Substitutions in a nanobody against an Mrr-like N-terminal domain

The starting design is a nanobody (VHH) that sits across helices and loops of its target, a restriction system protein Mrr-like N-terminal domain-containing protein from the Parcubacteria group. Every structure and binding outcome here is a computational prediction, with nothing measured.

Target: MFKSSFPGKWGVEDLIVFSLYLSGKDKKQGLDFEDLTNECFKNFPQVFCLKKYPVWPDTRKLDRPLRDLRRKGLIKNDIKWRFFLTAKGEKIAREASKLLSQKKLFNF

Starting nanobody: DVQLQESGGGLVQAGGSLRLSCAASGSLSRFLNVGWWRQAPGKEREFVARIFTDGTTLLADSVKGRFTISIDSAENTLALQMNRLKPEDTAVYYCFARFGREYWGQGTQVTVSS

Co-folded model of the target and the binder:
Amino acid sequence: MFKSSFPGKWGVEDLIVFSLYLSGKDKKQGLDFEDLTNECFKNFPQVFCLKKYPVWPDTRKLDRPLRDLRRKGLIKNDIKWRFFLTAKGEKIAREASKLLSQKKLFNF
Amino acid sequence: DVQLQESGGGLVQAGGSLRLSCAASGSLSRFLNVGWWRQAPGKEREFVARIFTDGTTLLADSVKGRFTISIDSAENTLALQMNRLKPEDTAVYYCFARFGREYWGQGTQVTVSS
């Protein structure tokens, strides 16, 4: 997870975890699938858009990564299928967020 | 928080060019993405262009091949080069940035006469 200090080199699982982390600073309830897709799309539309219609989100980009993240113990869901970071997921995302606040995100 | 200010709007004849700029009170390099949206009278605000941390860009179909988005990190400015302008491009253009929160400028008017 987060093998590079540059978000442009992050994998899809990293982007989902980070998007969930950023949203969680203002919300305690977690995000259902549609809200999480929207957050990922708003943060990283270059990854989560439909390639032919890039103003629209591609919900299929989350299916397998969400299952893999749950298996790795980085995210969890409640009975209403709202997604949360686990303590492990939050620690990793918080550390990545600290490094980004100290660096330029556009490497020009 | 971060304040965004657009400039470079104005009146131009169809076929002409304009270059919009957006200055930020904080470093643009700290956002996940930055870009431009526009709103014509009586219509909803629509996406125009974005640039991402890996340098890739995303443009709306209606402006592909005519508009170019860029960042000048030395000047801390976001630019939108608009070529071959059409009357349909007439709108208020807004600078946009995102990192968890969304930040918007006040807008600059672009008017393209036929």

Numbering runs sequentially along each chain, without an antibody scheme. CDR1 lies along the target's C-terminal tail and reaches the helix carrying Lys42 and Asn43. CDR3 meets that same helix, and CDR2 covers the target's Pro45 and Gln46. Each variant makes one substitution in the nanobody and is compared with the reference, the best design so far.

The first variant changes Arg98 to Asn in CDR3. The arginine forms a salt bridge with the target's Glu39, hydrogen bonds to Asn43, and packs against Asn43 and Lys42 despite the lysine's like charge. Predicted affinity falls sharply. No reliable pose emerges, probably because asparagine lacks the charge and reach to pair with Glu39.

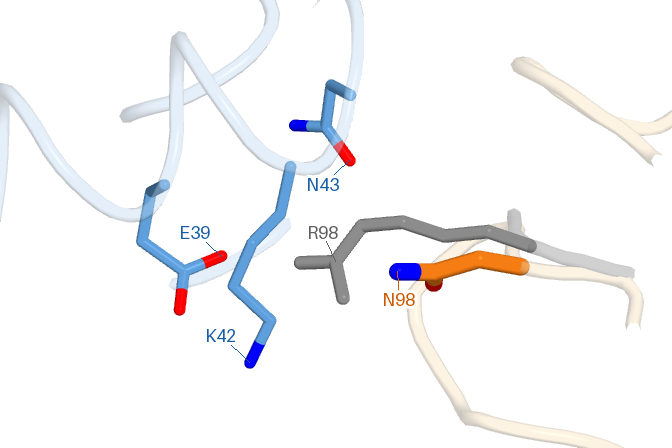
Arg98 to Asn, overlaid on the earlier pose near target Glu39, Lys42 and Asn43, with the old side chain gray, the new one orange and target residues blue. Throughout, dashed lines are the polar contacts of just the one model drawn; the text counts only contacts that most of the models share.

Next is Gly55 to Ala in CDR2, where the glycine only grazes the target's Phe108. Predicted affinity is about the same. The added methyl rests on Phe108, so there is room for it, but it seems to contribute little.

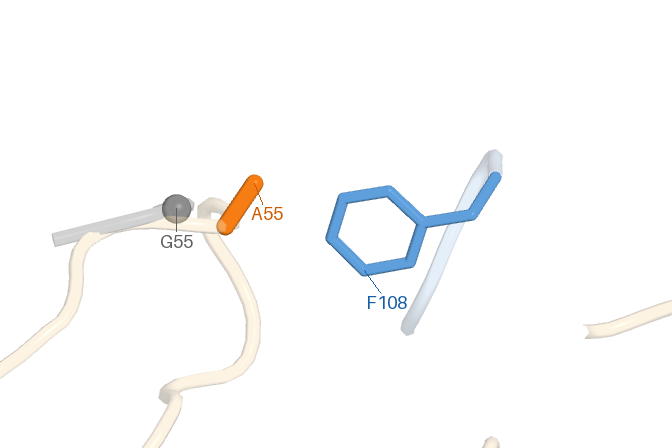
Gly55 to Ala beside target Phe108.

Phe99 to Tyr adds a hydroxyl to a CDR3 ring that lies against the target's Phe18, Leu22 and Leu105. Predicted affinity hardly moves. Tyrosine keeps Phe18 and Leu22 but loses Leu105, and the nanobody's Arg30 drops its hydrogen bond to the backbone of target Ser101. Either ring appears to cover this greasy patch adequately.

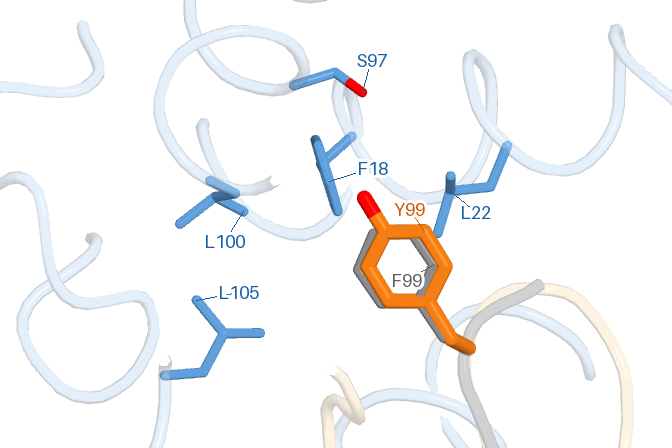
Phe99 to Tyr with target Phe18, Leu22 and Leu105.

Glu102 to Trp replaces the CDR3 residue that makes a salt bridge with the target's Lys42. Predicted affinity is much lower, and the complex has no dependable pose. Tryptophan removes a negative charge and adds a bulky ring, either of which could be unwelcome beside the lysine.

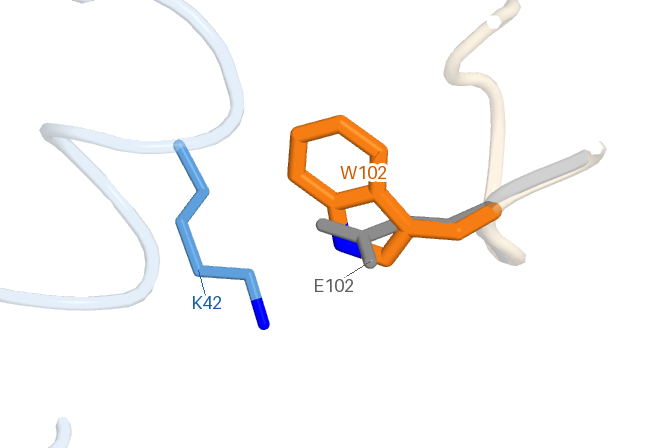
Glu102 to Trp, overlaid on the earlier pose near target Lys42.

Arg98 to Tyr puts an aromatic ring in place of the side chain linking the target's Glu39 and Asn43. The result is a large fall in predicted affinity, with no trustworthy binding mode. Tyrosine is fairly long and can donate a hydrogen bond, but that apparently cannot replace a flexible, positively charged group.

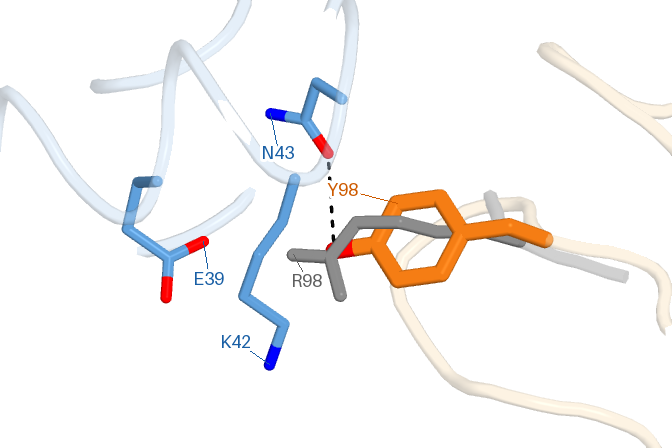
Arg98 to Tyr with target Glu39, Lys42 and Asn43.

In CDR2, Phe52 to Arg swaps out a ring that rests on the target's Pro45 and Gln46. Predicted affinity falls a long way, leaving the pose uncertain. A long, charged side chain may be hard to accommodate against these uncharged residues.

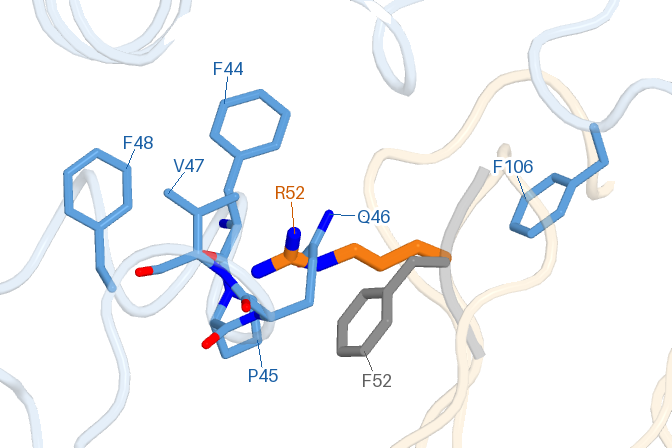
Phe52 to Arg, overlaid on the earlier pose near target Pro45 and Gln46.

Ser29 to Asn alters a CDR1 residue that touches the target's Lys104 and Phe106 and hydrogen bonds, backbone to backbone, with Leu105 and Phe106. Predicted affinity is essentially unchanged. Asparagine keeps all of this, although the nanobody's Ile51 leaves Phe106. The tolerance plausibly arises because main-chain bonds need no particular side chain.

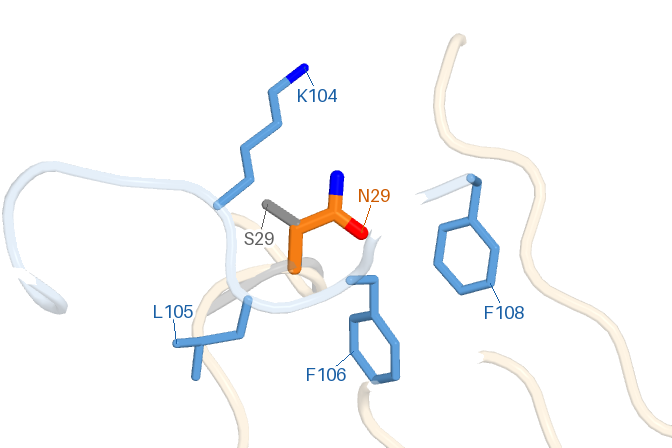
Ser29 to Asn along target Lys104, Leu105 and Phe106.

Next door, Arg30 to Ser shortens a residue that hydrogen bonds to the backbone of the target's Ser101. Predicted affinity holds roughly level. Serine makes no lasting contact, while the nanobody's Ile51 and Phe99 lose target Phe106 and Leu105, respectively. In this pose, those interactions look dispensable.

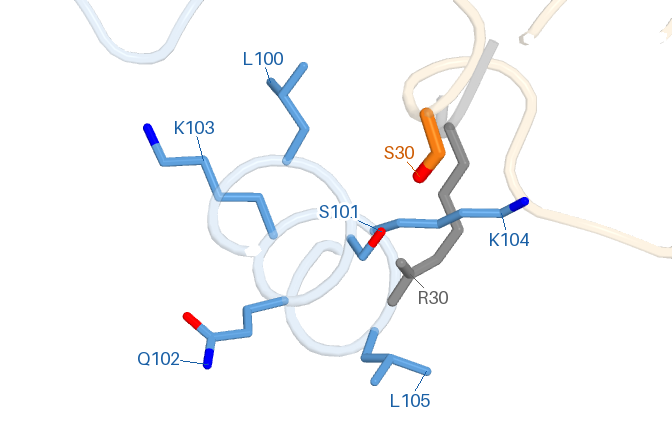
Arg30 to Ser beside target residues Leu100 through Leu105.

Arg98 to Ser places a small hydroxyl where the arginine engages the target's Glu39, Lys42 and Asn43. Predicted affinity is far lower, and no convincing pose is found. Serine is presumably too short to span the gap, and it offers the glutamate no countercharge.

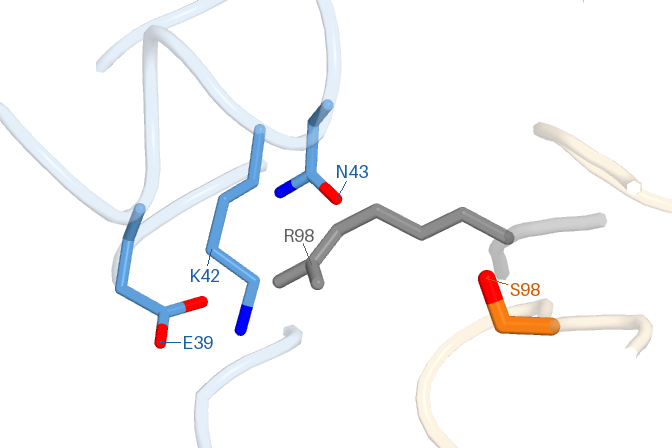
Arg98 to Ser with target Glu39, Lys42 and Asn43.

Leu28 to His changes a CDR1 residue that just brushes the target's Phe106. Predicted affinity rises, and this variant becomes the reference. The histidine only skims target Gln102 and Leu105, but the pose shifts. The nanobody's Ala24 now meets Leu105 and Phe106, and its Arg30 hydrogen bonds to the backbone of target Ser5. Its Ser29 gives up packing on Lys104 and Phe106 and the backbone bond to Leu105. The gain may come from this reseating of the tail more than from the histidine's own contacts.

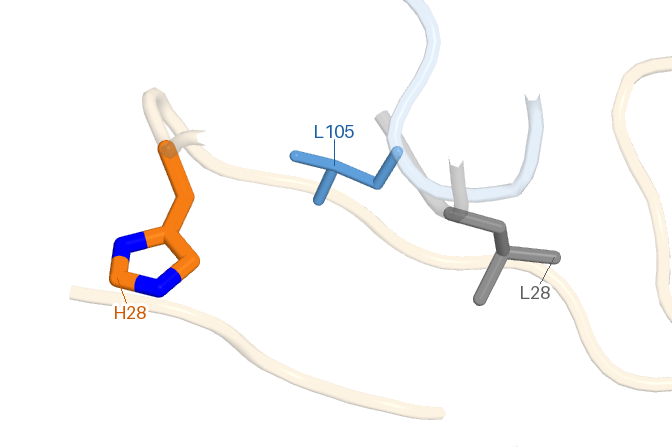
Leu28 to His near target Leu105, with the old nanobody overlaid on the new pose.

With His28 in place, Asn33 to His changes a CDR1 residue that hydrogen bonds to the backbone of the target's Lys42 and Asn43. Predicted affinity stays about where it was. Histidine keeps the Lys42 bond and trades the other for packing on Pro45, perhaps an even exchange. The nanobody's Arg30 and Phe31 also lose their bonds to the backbone of target Ser5 and Leu105, respectively.

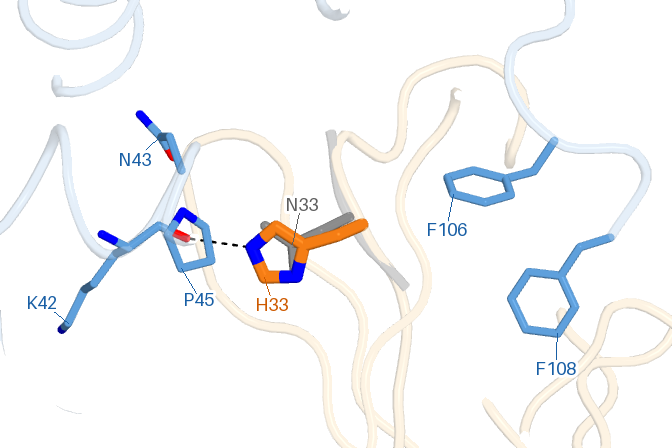
Asn33 to His with target Lys42, Asn43 and Pro45.

Arg98 to Glu reverses the charge of the residue paired with the target's Glu39. Predicted affinity falls steeply, and the pose cannot be placed with confidence. Repulsion from Glu39 probably outweighs any attraction to Lys42. Together with the neutral replacements, this suggests the site needs arginine's combination of length and positive charge.

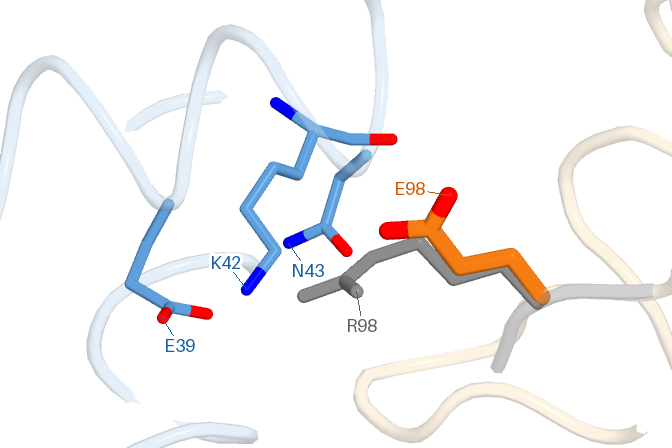
Arg98 to Glu, overlaid on the earlier pose near target Glu39, Lys42 and Asn43.

Leu32 to Val trims a CDR1 side chain nestled against the target's Phe18, Asn43 and Phe44. Predicted affinity is lower. Valine retains Asn43 and Phe44 but no longer reaches Phe18, and the nanobody's Phe99 loses contact with target Leu100. The shorter side chain likely leaves this hydrophobic pocket underfilled.

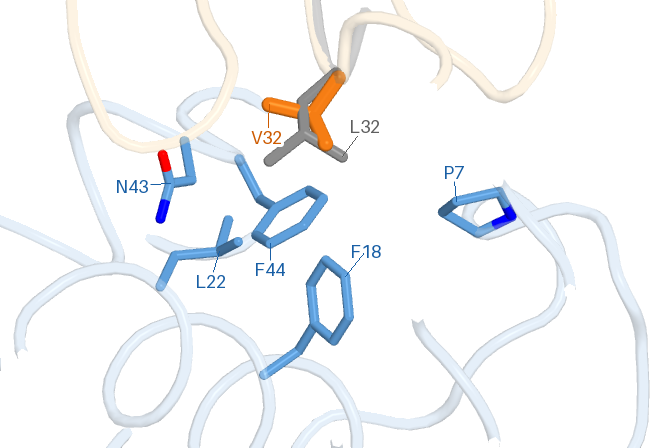
Leu32 to Val with target Phe18, Asn43 and Phe44.

Val34 to Ala, also in CDR1, removes the methyl groups of a residue that in the reference lies against the target's Phe106 and Phe108. Predicted affinity falls heavily, with no credible pose. Valine may provide a seat for the tail's aromatic rings, and it may also support the nanobody's own fold.

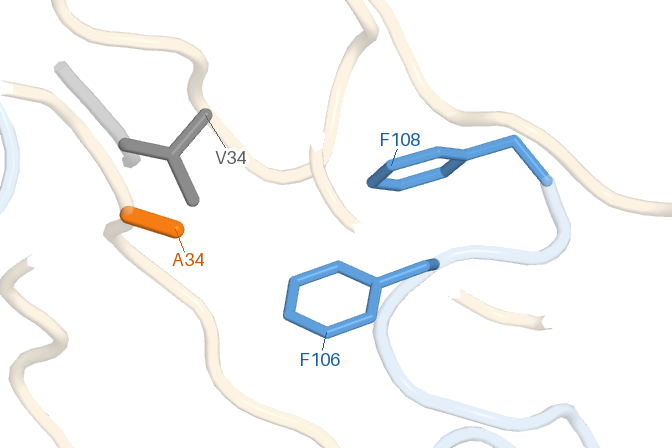
Val34 to Ala beside target Phe106 and Phe108.

Leu32 to Tyr enlarges the side chain sitting among the target's Phe18, Asn43 and Phe44. Predicted affinity is much lower, and no well-defined pose remains. Considered alongside valine, this points to a snug pocket that suits leucine and has trouble accepting a larger ring with a polar tip.

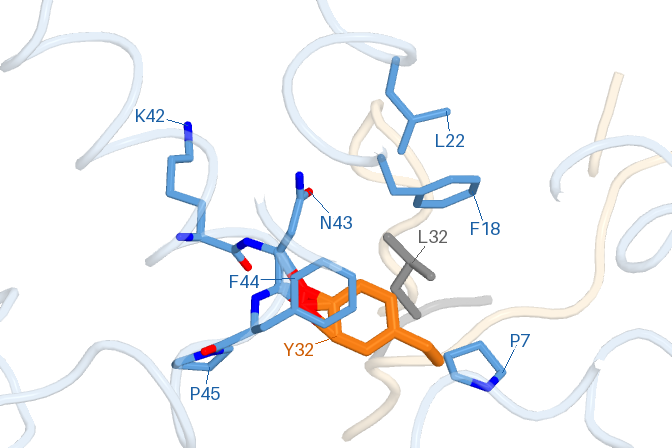
Leu32 to Tyr amid target Phe18, Leu22, Asn43 and Phe44.

Glu102 to Asp shortens an acidic residue that now makes only glancing contact with the target's Lys42. Predicted affinity is higher, so Asp102 joins His28 in the reference. The aspartate has no persistent target contact here. Elsewhere, the nanobody's Thr53 moves from target Phe108 to Phe44, its Asn76 hydrogen bonds to the backbone of Leu105, and its Phe99 leaves target Leu100. These contacts do not clearly explain the gain, though a compact acid seems to suit the position far better than tryptophan.

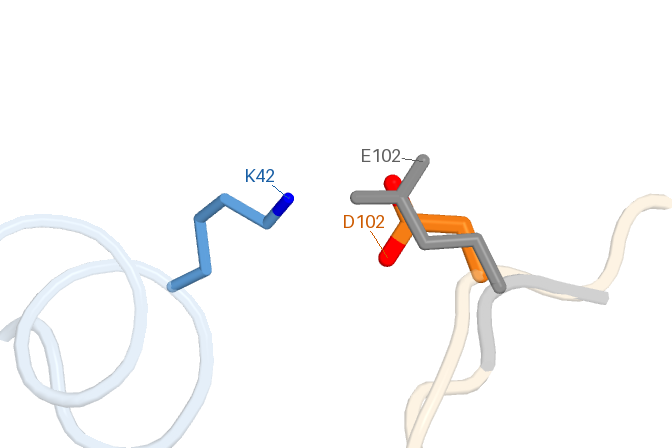
Glu102 to Asp near target Lys42.

Phe99 to Gly removes the ring lying on the target's Phe18 and Leu22. A large fall in predicted affinity follows. Glycine makes no sustained contact, the nanobody's Arg30 comes off target Phe6 and Leu100, and its Thr53 comes off Phe44. Since tyrosine was tolerated, the likely need is for a ring to cover this patch, though glycine may also loosen CDR3.

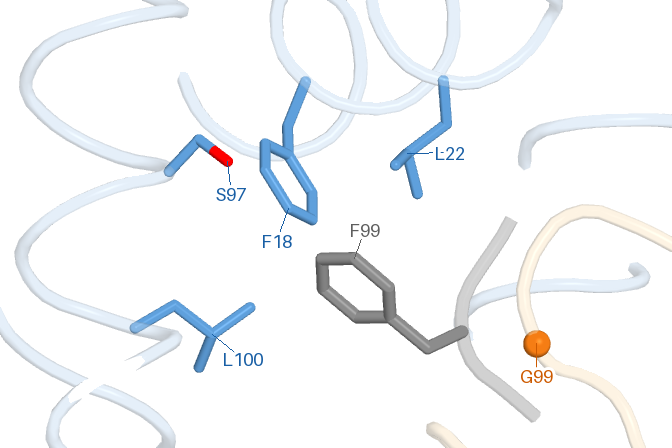
Phe99 to Gly with target Phe18 and Leu22.

Phe52 to Gln puts a neutral amide where the ring contacts the target's Pro45 and Gln46. Predicted affinity rises, and Gln52 is carried into the reference. Glutamine leaves Pro45 but packs on Gln46 and hydrogen bonds to its backbone. The nanobody's Phe47 gains contact with target Val55, and its Arg50 bonds to the backbone of Pro54. Its Arg30 exchanges target Ser5 and Phe6 for Phe108, while its Asn76 loses the Leu105 bond. A ring is evidently optional here, and the amide may help by supplying a hydrogen bond without arginine's length and charge.

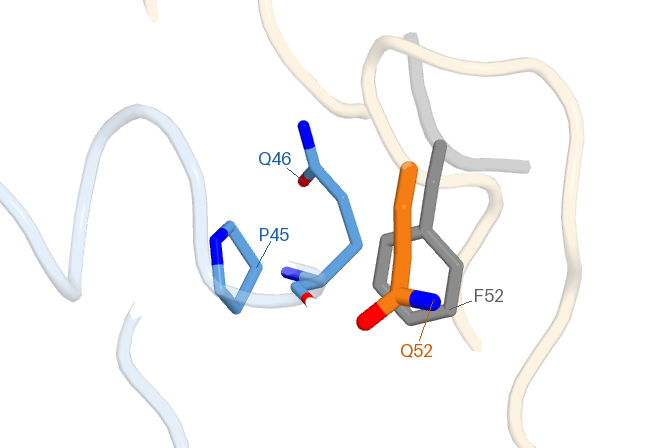
Phe52 to Gln with target Pro45 and Gln46.

Arg30 to Leu changes a residue that now packs against the target's Leu100, Gln102 and Phe108 and shares a backbone hydrogen bond with Leu100. Predicted affinity falls. Leucine keeps only the Leu100 packing, and the nanobody's His28 loses its backbone bond with target Gln102. A new hydrogen bond from its Thr53 to target Gln46 does not compensate. Serine was tolerated in the starting pose, so arginine's reach may matter only with the tail rearranged, or leucine may be a particularly poor fit.

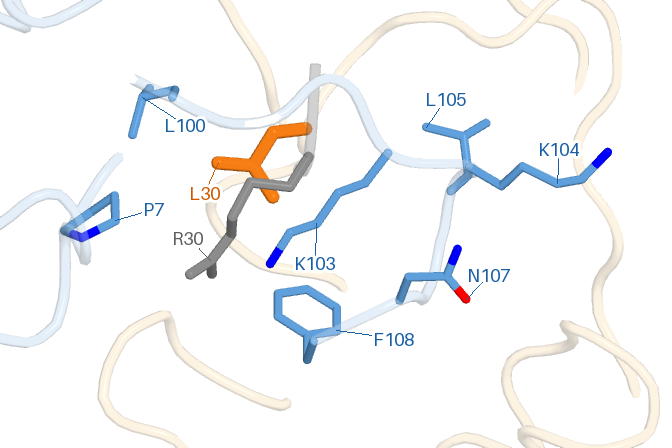
Arg30 to Leu with target Leu100 and Phe108.

The best design overall combines Leu28 to His, Phe52 to Gln and Glu102 to Asp. Its predicted affinity is far higher than the starting design's, and its interface is modelled with confidence, including a salt bridge from Asp102 to the target's Lys42.

Final nanobody: DVQLQESGGGLVQAGGSLRLSCAASGSHSRFLNVGWWRQAPGKEREFVARIQTDGTTLLADSVKGRFTISIDSAENTLALQMNRLKPEDTAVYYCFARFGRDYWGQGTQVTVSS

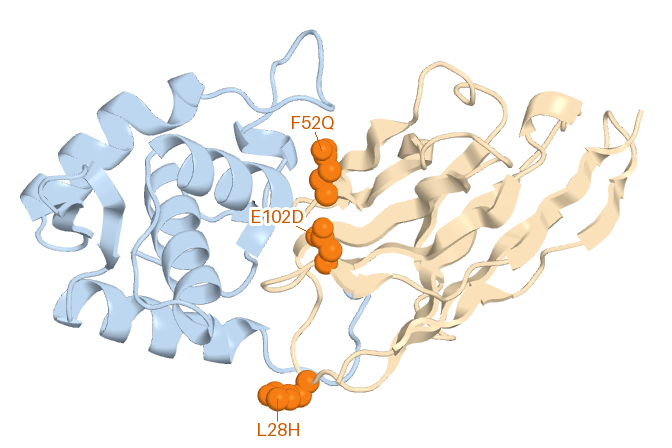
The final complex, with the target pale blue, the nanobody pale orange and the side chains that differ from the start as orange spheres.

For this target, the predictions favor a binder with Arg98 facing the target's Glu39 and Asn43, and a short acid at position 102 near its Lys42. They favor hydrophobic side chains of matched size: Leu32 against target Asn43 and Phe44, Val34 against Phe106 and Phe108, and an aromatic ring at 99 by Leu22. A neutral amide at binder position 52 suits the target's Gln46, while His28 and Arg30 suit the rearranged tail. Binder positions 29, 33 and 55 tolerate the substitutions tried. The predictions argue against replacing Arg98, shrinking 32, 34 or 99, and placing tyrosine at 32, tryptophan at 102, arginine at 52 or leucine at 30.